Designing a minibinder against an ABM domain-containing protein

The target is an ABM domain-containing protein from Streptomycetaceae, and the sequence used here may be a single domain of it.

Target sequence: MLRTVLEMRVHEGREDEFRATWLETARAAALLPGCAGQTLLRDPHDPHLHLIMADWADRASLEAFRNSPQRAELSARLETFRASARRRVLETVAHIPARPTEER

The site is an arginine-rich surface formed by a helical stretch, a neighbouring strand and nearby loops. A 90-residue minibinder meets it with its first and third helices.

Starting binder: SSEEDEAFIQAFLADFEFDAAIMEQRAKQLPPEDFREFKRLRRRIKRLMREVARSEASRARKEDLFQELENQLRRFLNRKQREQERRRRQ

Computed backbone of the complex, before any changes:
């Protein structure tokens, strides 16, 4: 499993619009095969700093996203908010899951 | 390994070209002289990235330099857009 981490600084005064735009556009990418979820984080002590974390089943799933119209739209919509960006692709080497939710 | 490092570098350069193309679409809306300057800067940054890729720097150092260079292009575009917005309000 791979994790992509996009750290970005959002233009001052545009943080709420950025979060709304991300919520509008990231859902389509999260439906792609092999996407195990996406999370938007904000630093509580530096309100311009955000991280977008996404989990991918394998390299092929990540490459399919990179070549997708969903990535193209997401990237185009988000670029207008970026004061700066830094990205990484990491491998998951260990994971301890939470207890499963009890079924009803 | 040097093969894994080369693949990583090529993937990063491809991601840069993708993001730079998005920035260029935005830059087309600048005054013509600013758009020409953006295109010159994009070409210069691409040349510098190729030089970094060929250098003997560590993979980690190359990553840092690539991201710094990409953000130079982004900062240029952001600055020119702010200048254009100010001129329109006058």
């Amino acid at each position: 499993m791979l994790r992509t981490v996009l750290e970005m600084r959002v233009h001052e005064g545009r943080e709420d619009e950025f979060r709304a735009t991300w919520l509008e556009t990231a859902r389509a990418a999260a439906l792609l095969p092999g996407c195990a979820g996406q999370t938007l984080l904000r630093d509580p002590h530096d309100p311009h700093l955000h991280l977008i974390m996404a989990d991918w089943a394998d390299r092929a799933s990540l490459e399919a996203f990179r070549n997708s119209p969903q990535r193209a739209e997401l990237s185009a919509r988000l670029e207008t908010f970026r004061a700066s960006a830094r990205r990484r692709v990491l491998e998951t080497v260990a994971h301890i899951p939470a207890r499963p939710t009890e079924e009803r | 390994s040097s093969e894994e490092d080369e693949a990583f570098i090529q993937a990063f350069l491809a991601d840069f070209e993708f993001d730079a193309a998005i920035m260029e679409q935005r830059a087309k809306q600048l005054p013509p002289e600013d758009f020409r300057e953006f295109k010159r800067l994009r070409r210069r940054i691409k040349r510098l990235m190729r030089e970094v890729a060929r250098s003997e720097a560590s993979r980690a150092r190359k990553e840092d330099l690539f991201q710094e260079l990409e953000n130079q292009l982004r900062r240029f575009l952001n600055r020119k857009q702010r200048e254009q917005e100010r001129r329109r309000r006058q």

At the start, helix 1 lies mainly against the helical stretch, from target R66 to T80, while helix 3 follows the strand, from target A83 to R87. Target residues are always labelled as such, and all others belong to the binder. Every structure and binding outcome here is a computed prediction, with no experimental measurement behind it. Each mutant is made from the current lead, initially the starting binder, and compared with it.

1. The changes are Q to F at position 67 and N to T at position 78. Q67 rests on target R86 and hydrogen-bonds to the backbone of target R87; N78 does likewise with target H11 and R82. The mutant is predicted to associate about as readily as the current lead, which stays. F67 lies against target R86 and R87, and T78 against target H11. Both backbone bonds disappear, so they may be dispensable or offset by the new packing.

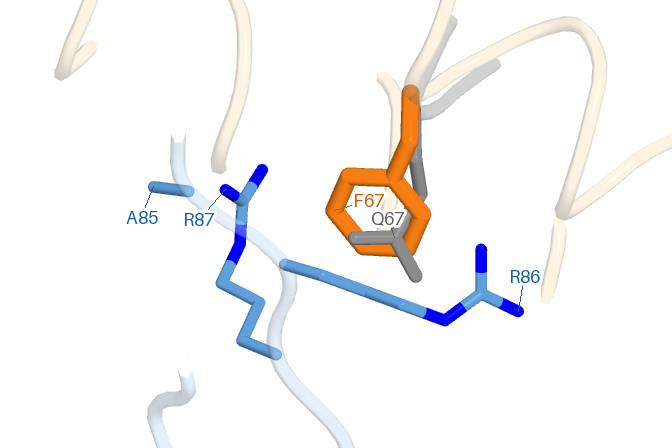
Q to F at position 67 beside target A85, R86 and R87, with the old side chain gray, the new one orange and target residues blue. In every panel, a dashed line is a polar contact in that particular model; the discussion ignores those that don't recur across predictions.

2. This mutant combines D to W at position 15, D to Y at position 64 and E to K at position 70. All the original residues form salt bridges: D15 with target R66, R71 and R87, D64 with target R86, and E70 with target R87. The predicted bond with the target is far weaker. No reliable binding arrangement emerges, but stripping acids from a surface that faces arginines probably spoils the charge match.

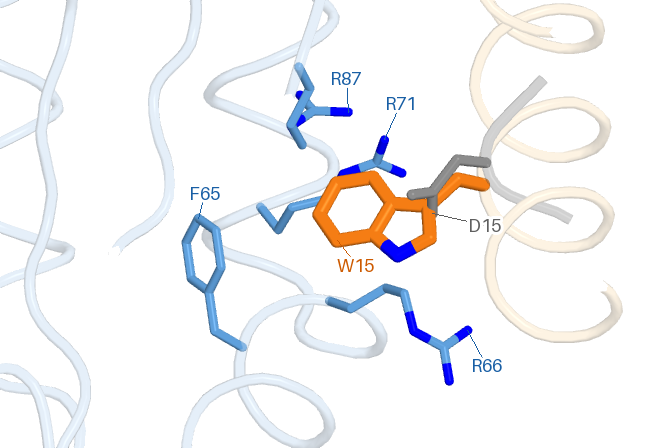
D to W at position 15, with target F65, R66, R71 and R87.

3. Next come F to Y at position 12, F to D at position 18 and R to M at position 74. F12 touches target R87, and F18 covers target R71, A72 and S75. R74 forms a salt bridge with target E79 and lies along target R82, A83 and S84. The predicted effect on binding is strongly negative. The complex is too uncertain to interpret, though losing the ring at 18 or the bridge at 74 could be responsible.

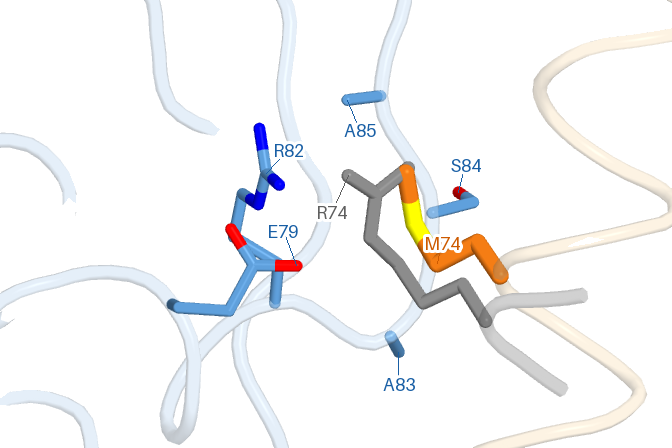
R to M at position 74, with target E79 and R82 through A85.

4. The changes are F to Y at position 16, R to F at position 26 and Q to L at position 67. F16 grazes target R87, R26 rests on target T80, and Q67 engages target R86 and R87. The mutant behaves computationally as a severely compromised binder. Y16 still grazes target R87, F26 meets target E79 and T80, and L67 retains only target R86. Mutant 1 also lacks the backbone bond at 67, so the contacts offer no clear explanation.

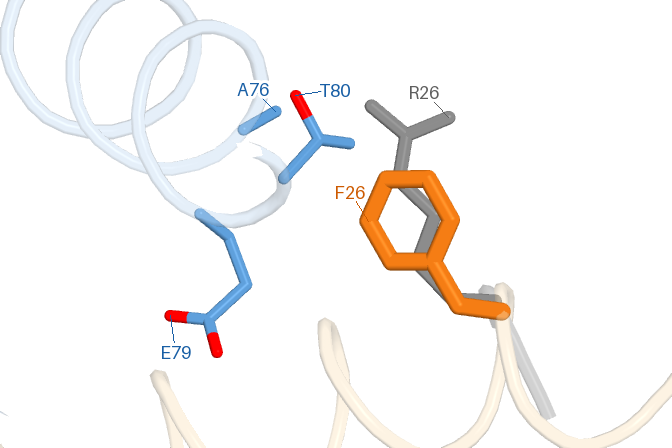
R to F at position 26, with target A76, E79 and T80.

5. Helix 1 receives F to V at position 8 and M to F at position 23. F8 has no lasting contact with the target, while M23 lies against target E79. This mutant is a keeper: it is predicted to bind better and becomes the current lead, carrying both changes forward. V8 makes no lasting contact either, F23 still meets target E79, and R26 leaves target T80. A rigid ring may fit the glutamate's carbon chain better than methionine does, although neither change is tested alone.

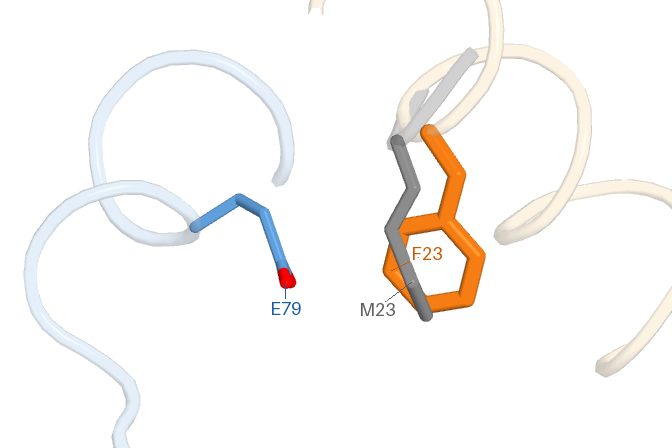
M to F at position 23, with target E79.

6. This mutant pairs F to W at position 18 with N to D at position 78. F18 covers target R71, A72 and S75, and N78 engages target H11 and the backbone of target R82. It is predicted to associate far less readily. W18 misses target S75, D78 loses the backbone bond, and R74 leaves target S84, although D15 gains packing against target R66 and D19 bridges to target R71. Tryptophan may be too bulky, and aspartate lacks asparagine's hydrogen-bond donor.

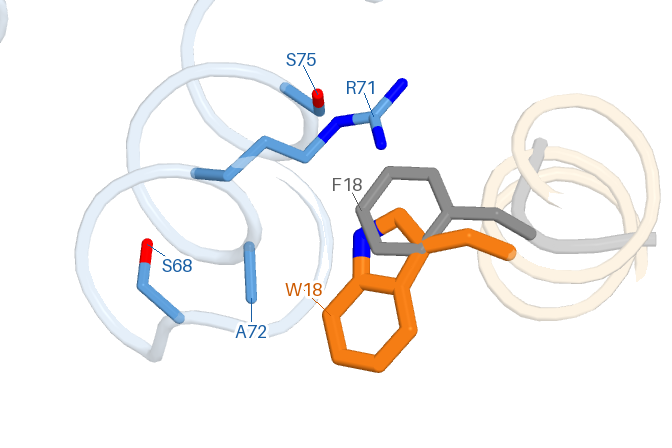
F to W at position 18, with target S68, R71, A72 and S75.

7. The changes are D to P at position 15 and R to K at position 74. In the current lead, D15 pairs with target R66 and R71, and R74 with target E79. The computed bond with the target is far weaker, and the binder cannot be placed reliably. Proline removes a negative charge and may distort helix 1, while lysine keeps arginine's charge without its reach.

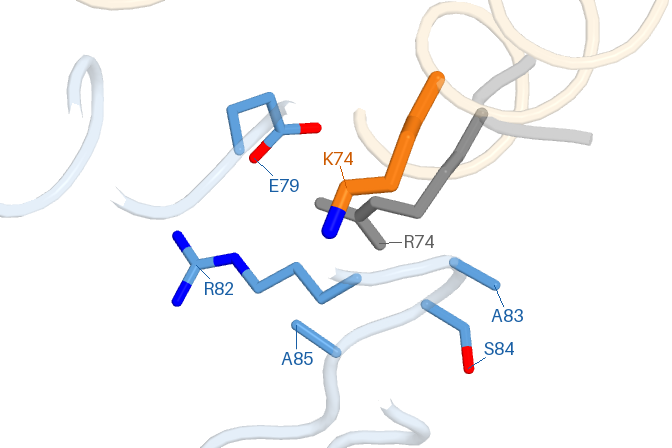
R to K at position 74, with target E79 and R82 through A85.

8. Here I to F at position 9 joins Q to N at position 67 and R to Y at position 74. I9 has no persistent target contact, Q67 engages target R86 and R87, and R74 bridges to target E79. The modelled effect on binding is strongly negative. F9 adds no contact and N67 preserves the backbone bond. Y74 hydrogen-bonds to target R82 but loses the salt bridge, a plausible cost. Helix 1 also loses packing against target S75 and A76.

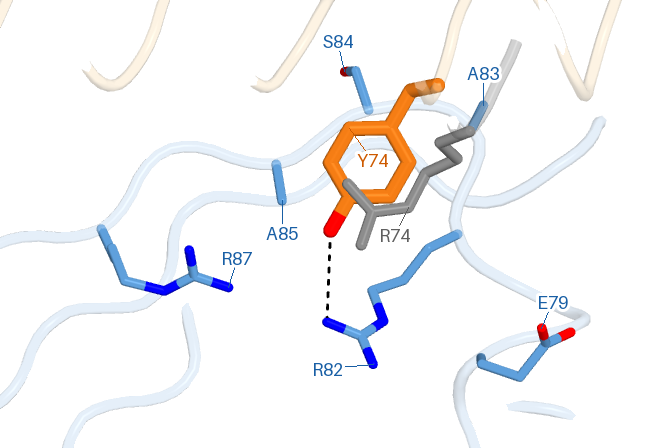
R to Y at position 74, with target E79, R82 through A85, and R87.

9. The changes are F to Y at position 18, E to L at position 70 and N to S at position 78. F18 covers target R71, A72 and S75, E70 only brushes target R87 in this lead, and N78 meets target H11 and R82. The mutant is predicted to be a badly compromised binder. Its placement is unresolved, so an awkward hydroxyl at 18, lost charge at 70 and shorter reach at 78 remain only possibilities.

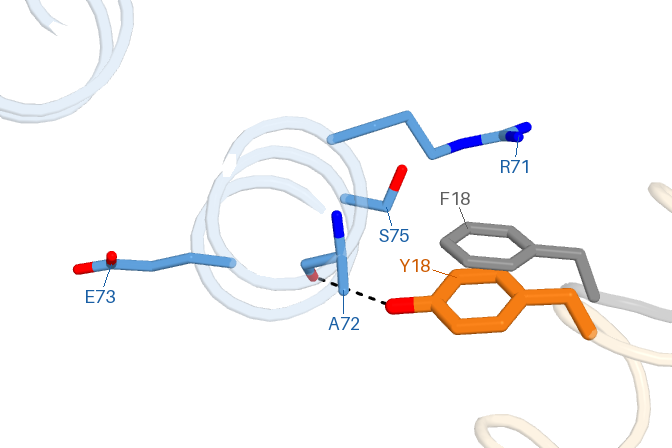
F to Y at position 18, with target R71, A72, E73 and S75.

10. Helix 3 receives Q to N at position 67, Q to E at position 72 and N to T at position 78. Q67 and N78 bond to the backbone of target R87 and R82, respectively, while Q72 has no regular target partner. The prediction is no real gain or loss, and the current lead stays. N67 keeps its bond, E72 remains uninvolved, and T78 merely grazes target H11. As in mutant 1, the bond at 78 appears dispensable. N67 now also seems an unlikely cause of the loss in mutant 8.

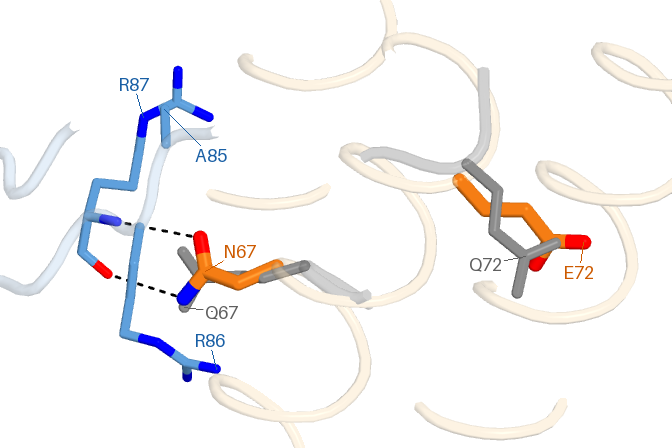
Q to N at position 67 and Q to E at position 72, with target A85, R86 and R87.

11. This mutant has F to L at position 18, I to V at position 22 and R to A at position 74. F18 and I22 meet at target S75, with I22 extending to target A76 and E79, where R74 forms its bridge. It is expected to associate far less readily. No dependable complex emerges, but every replacement is smaller and may leave the interface underfilled.

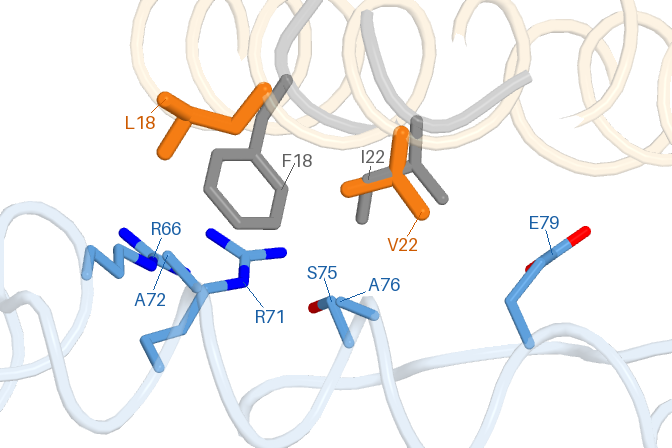
I to V at position 22 and F to L at position 18, with target R66, R71, A72, S75, A76 and E79.

12. The changes are Q to I at position 67 and E to K at position 70. Q67 lies against target R86 and R87 and bonds to the latter's backbone; E70 brushes target R87. The predicted bond with the target is far weaker. I67 touches only target R86, and K70 brings positive charge close to target R87. Repulsion is a likely contributor, though isoleucine's share cannot be separated.

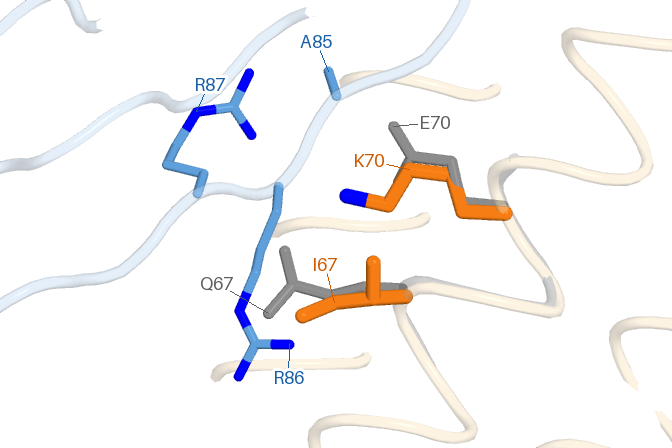
Q to I at position 67 and E to K at position 70, with target A85, R86 and R87.

13. Next are F to A at position 23 and R to H at position 74. Both original residues engage target E79, F23 by packing and R74 by a salt bridge. The computed effect on binding is strongly negative. A23 scarcely reaches target E79, and H74 offers it a hydrogen bond while still touching target R82. Alanine is small and histidine mostly uncharged, so both holds on this glutamate probably loosen.

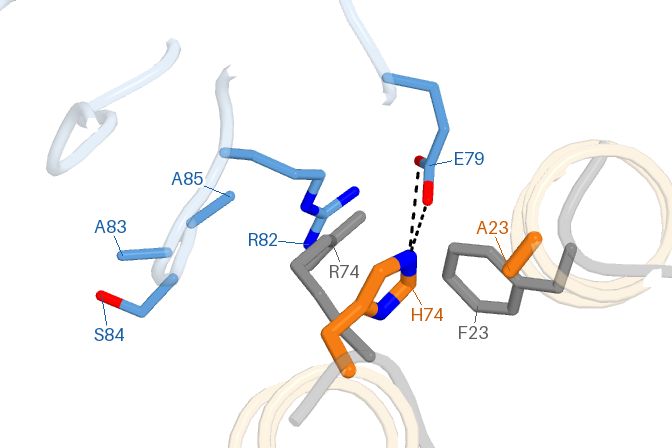
R to H at position 74 and F to A at position 23, with target E79 and R82 through A85.

14. This mutant combines F to D at position 12, E to Q at position 70 and R to H at position 74. F12 and E70 lightly touch target R87, while R74 pairs with target E79. It is modelled as a severely compromised binder, with no trustworthy placement on the target. Replacing R74 is a recurring suspect, although losing F12 could also disturb the binder's own packing.

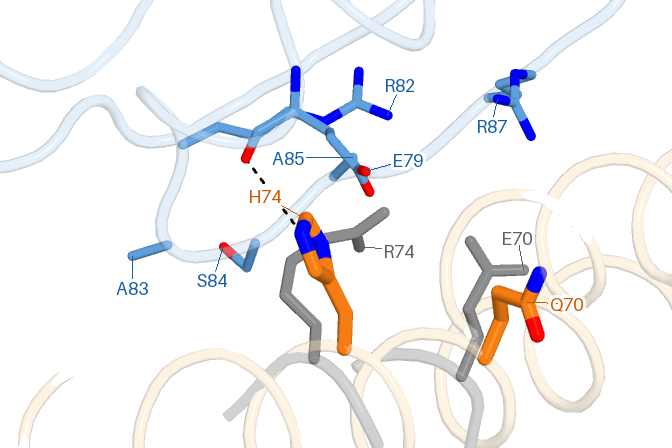
R to H at position 74 and E to Q at position 70, with target E79, R82 through A85, and R87.

15. The changes are F to L at position 12 and D to K at position 19. F12 grazes target R87, and D19 forms a salt bridge with it. This mutant is one to drop, with far worse predicted binding. L12 loses its slight contact, and K19 sits near target R71, R82 and R87. Turning attraction into repulsion among these arginines is the likelier cause.

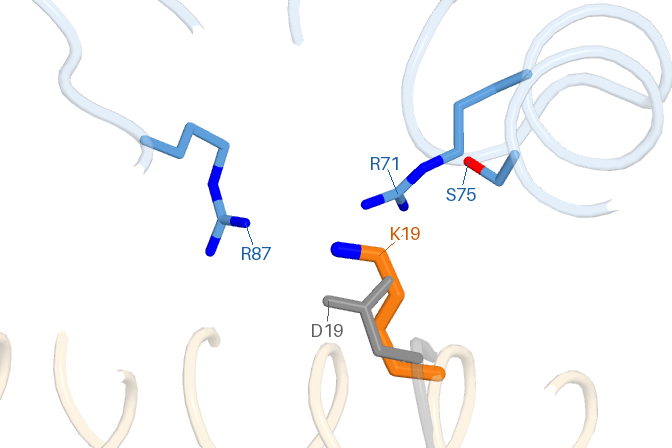
D to K at position 19, with target R71, S75 and R87.

16. Here the changes are F to L at position 18, F to W at position 23 and R to H at position 74. F18 covers target R71, A72 and S75, while F23 and R74 share target E79. The mutant is predicted to associate far less readily. The binder shifts: L18 meets target R66 and R71, I22 leaves target S75 and E79, and D19 switches from target R87 to R71. W23 and H74 both hydrogen-bond to target E79, which apparently cannot replace the original packing and salt bridge.

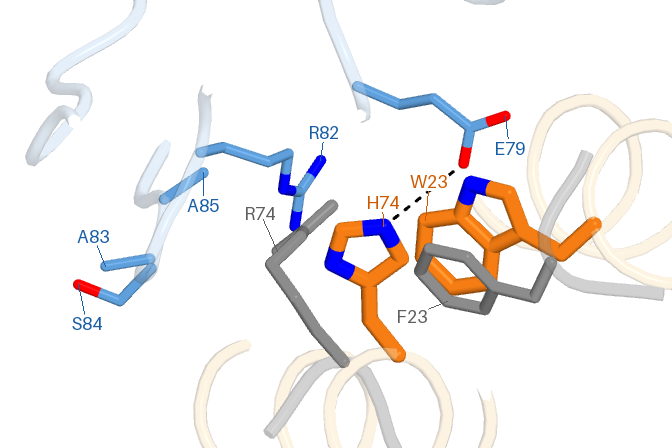
R to H at position 74 and F to W at position 23, with target E79 and R82 through A85.

17. This mutant has A to E at position 11, E to Q at position 24 and Q to L at position 81. A11 just reaches target R66, while E24 and Q81 have no lasting target contact. The predicted bond with the target is stronger, and all three changes pass into the current lead. E11 forms salt bridges with target R59 and R66 despite the nearby negative charge of target E63. R26 trades a bridge to target E79 for packing against target T80, and R74 leaves target S84. Q24 and L81 stay out of the interface, making the new bridges the likeliest explanation, though E11 is not tested alone.

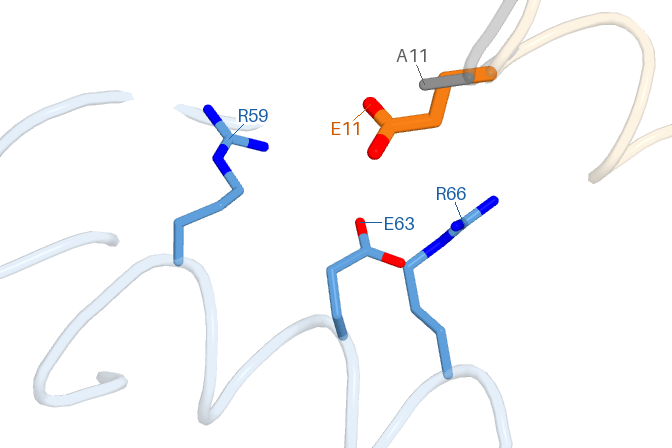
A to E at position 11, with target R59, E63 and R66.

18. The changes are F to Y at position 23 and E to I at position 70. F23 rests on target E79, and in this lead E70 bridges to target R87. The mutant is predicted to behave as a greatly compromised binder. Y23 preserves the packing, but I70 loses contact, and the bridges from E11 to target R66 and from D19 to target R87 also vanish. A weakened charge network may be responsible, although the added hydroxyl could contribute.

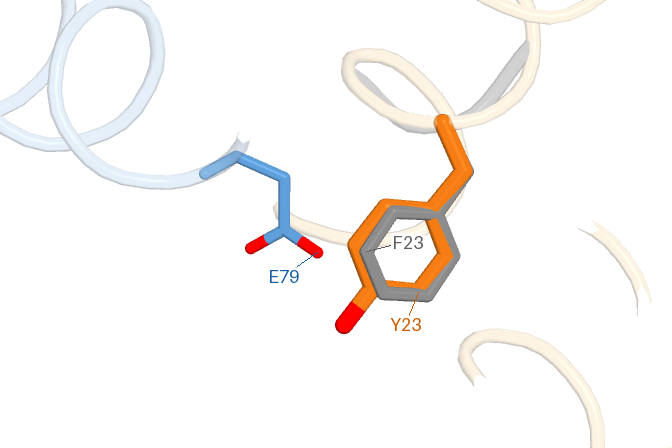
F to Y at position 23, with target E79.

19. This mutant combines F to L at position 23, E to S at position 70 and R to Y at position 74. F23 and R74 engage target E79, and E70 pairs with target R87. It is predicted to associate far less readily than the current lead. Its contacts cannot be assigned reliably, but neither serine nor tyrosine can be expected to maintain the original salt bridges.

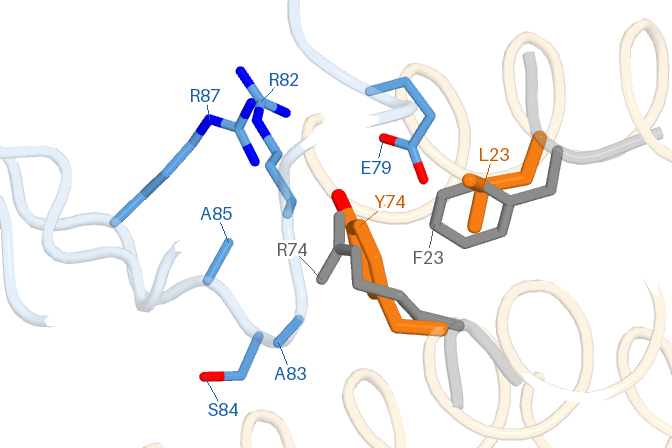
R to Y at position 74 and F to L at position 23, with target E79, R82 through A85, and R87.

The best design overall is mutant 17, which is predicted to bind far better than the starting binder and has a confidently modelled interface. It carries V8 and F23 from mutant 5, together with E11, Q24 and L81.

Final binder: SSEEDEAVIQEFLADFEFDAAIFQQRAKQLPPEDFREFKRLRRRIKRLMREVARSEASRARKEDLFQELENQLRRFLNRKLREQERRRRQ

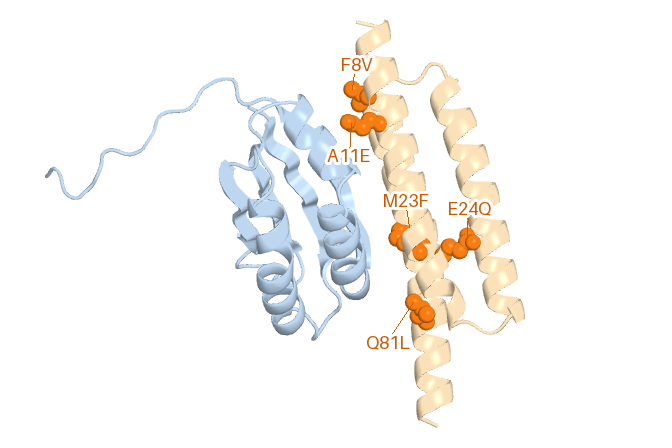
The whole final complex, with the target pale blue, the binder pale orange and side chains that differ from the start shown as orange spheres.

The predictions favor a binder that meets this target's arginines with acids: E11 for target R59 and R66, D15 for target R66 and R71, D19 and E70 for target R87, and D64 for target R86. Along the target's helical stretch they favor well-fitted hydrophobic side chains, namely F18, I22 and F23. Target E79 calls for a positive partner, R74, and every mutant replacing that arginine, even with lysine, is predicted to bind far worse. The amides Q67, N71 and N78 bond to the target backbone, although positions 67 and 78 accept some substitutions and position 71 is untested.

Because the changes always come in groups, these preferences are inferences. The predictions argue against placing positive charge at 19 or 70, removing the acids at 15 or 70, altering the ring at 18, or giving up the arginine at 74.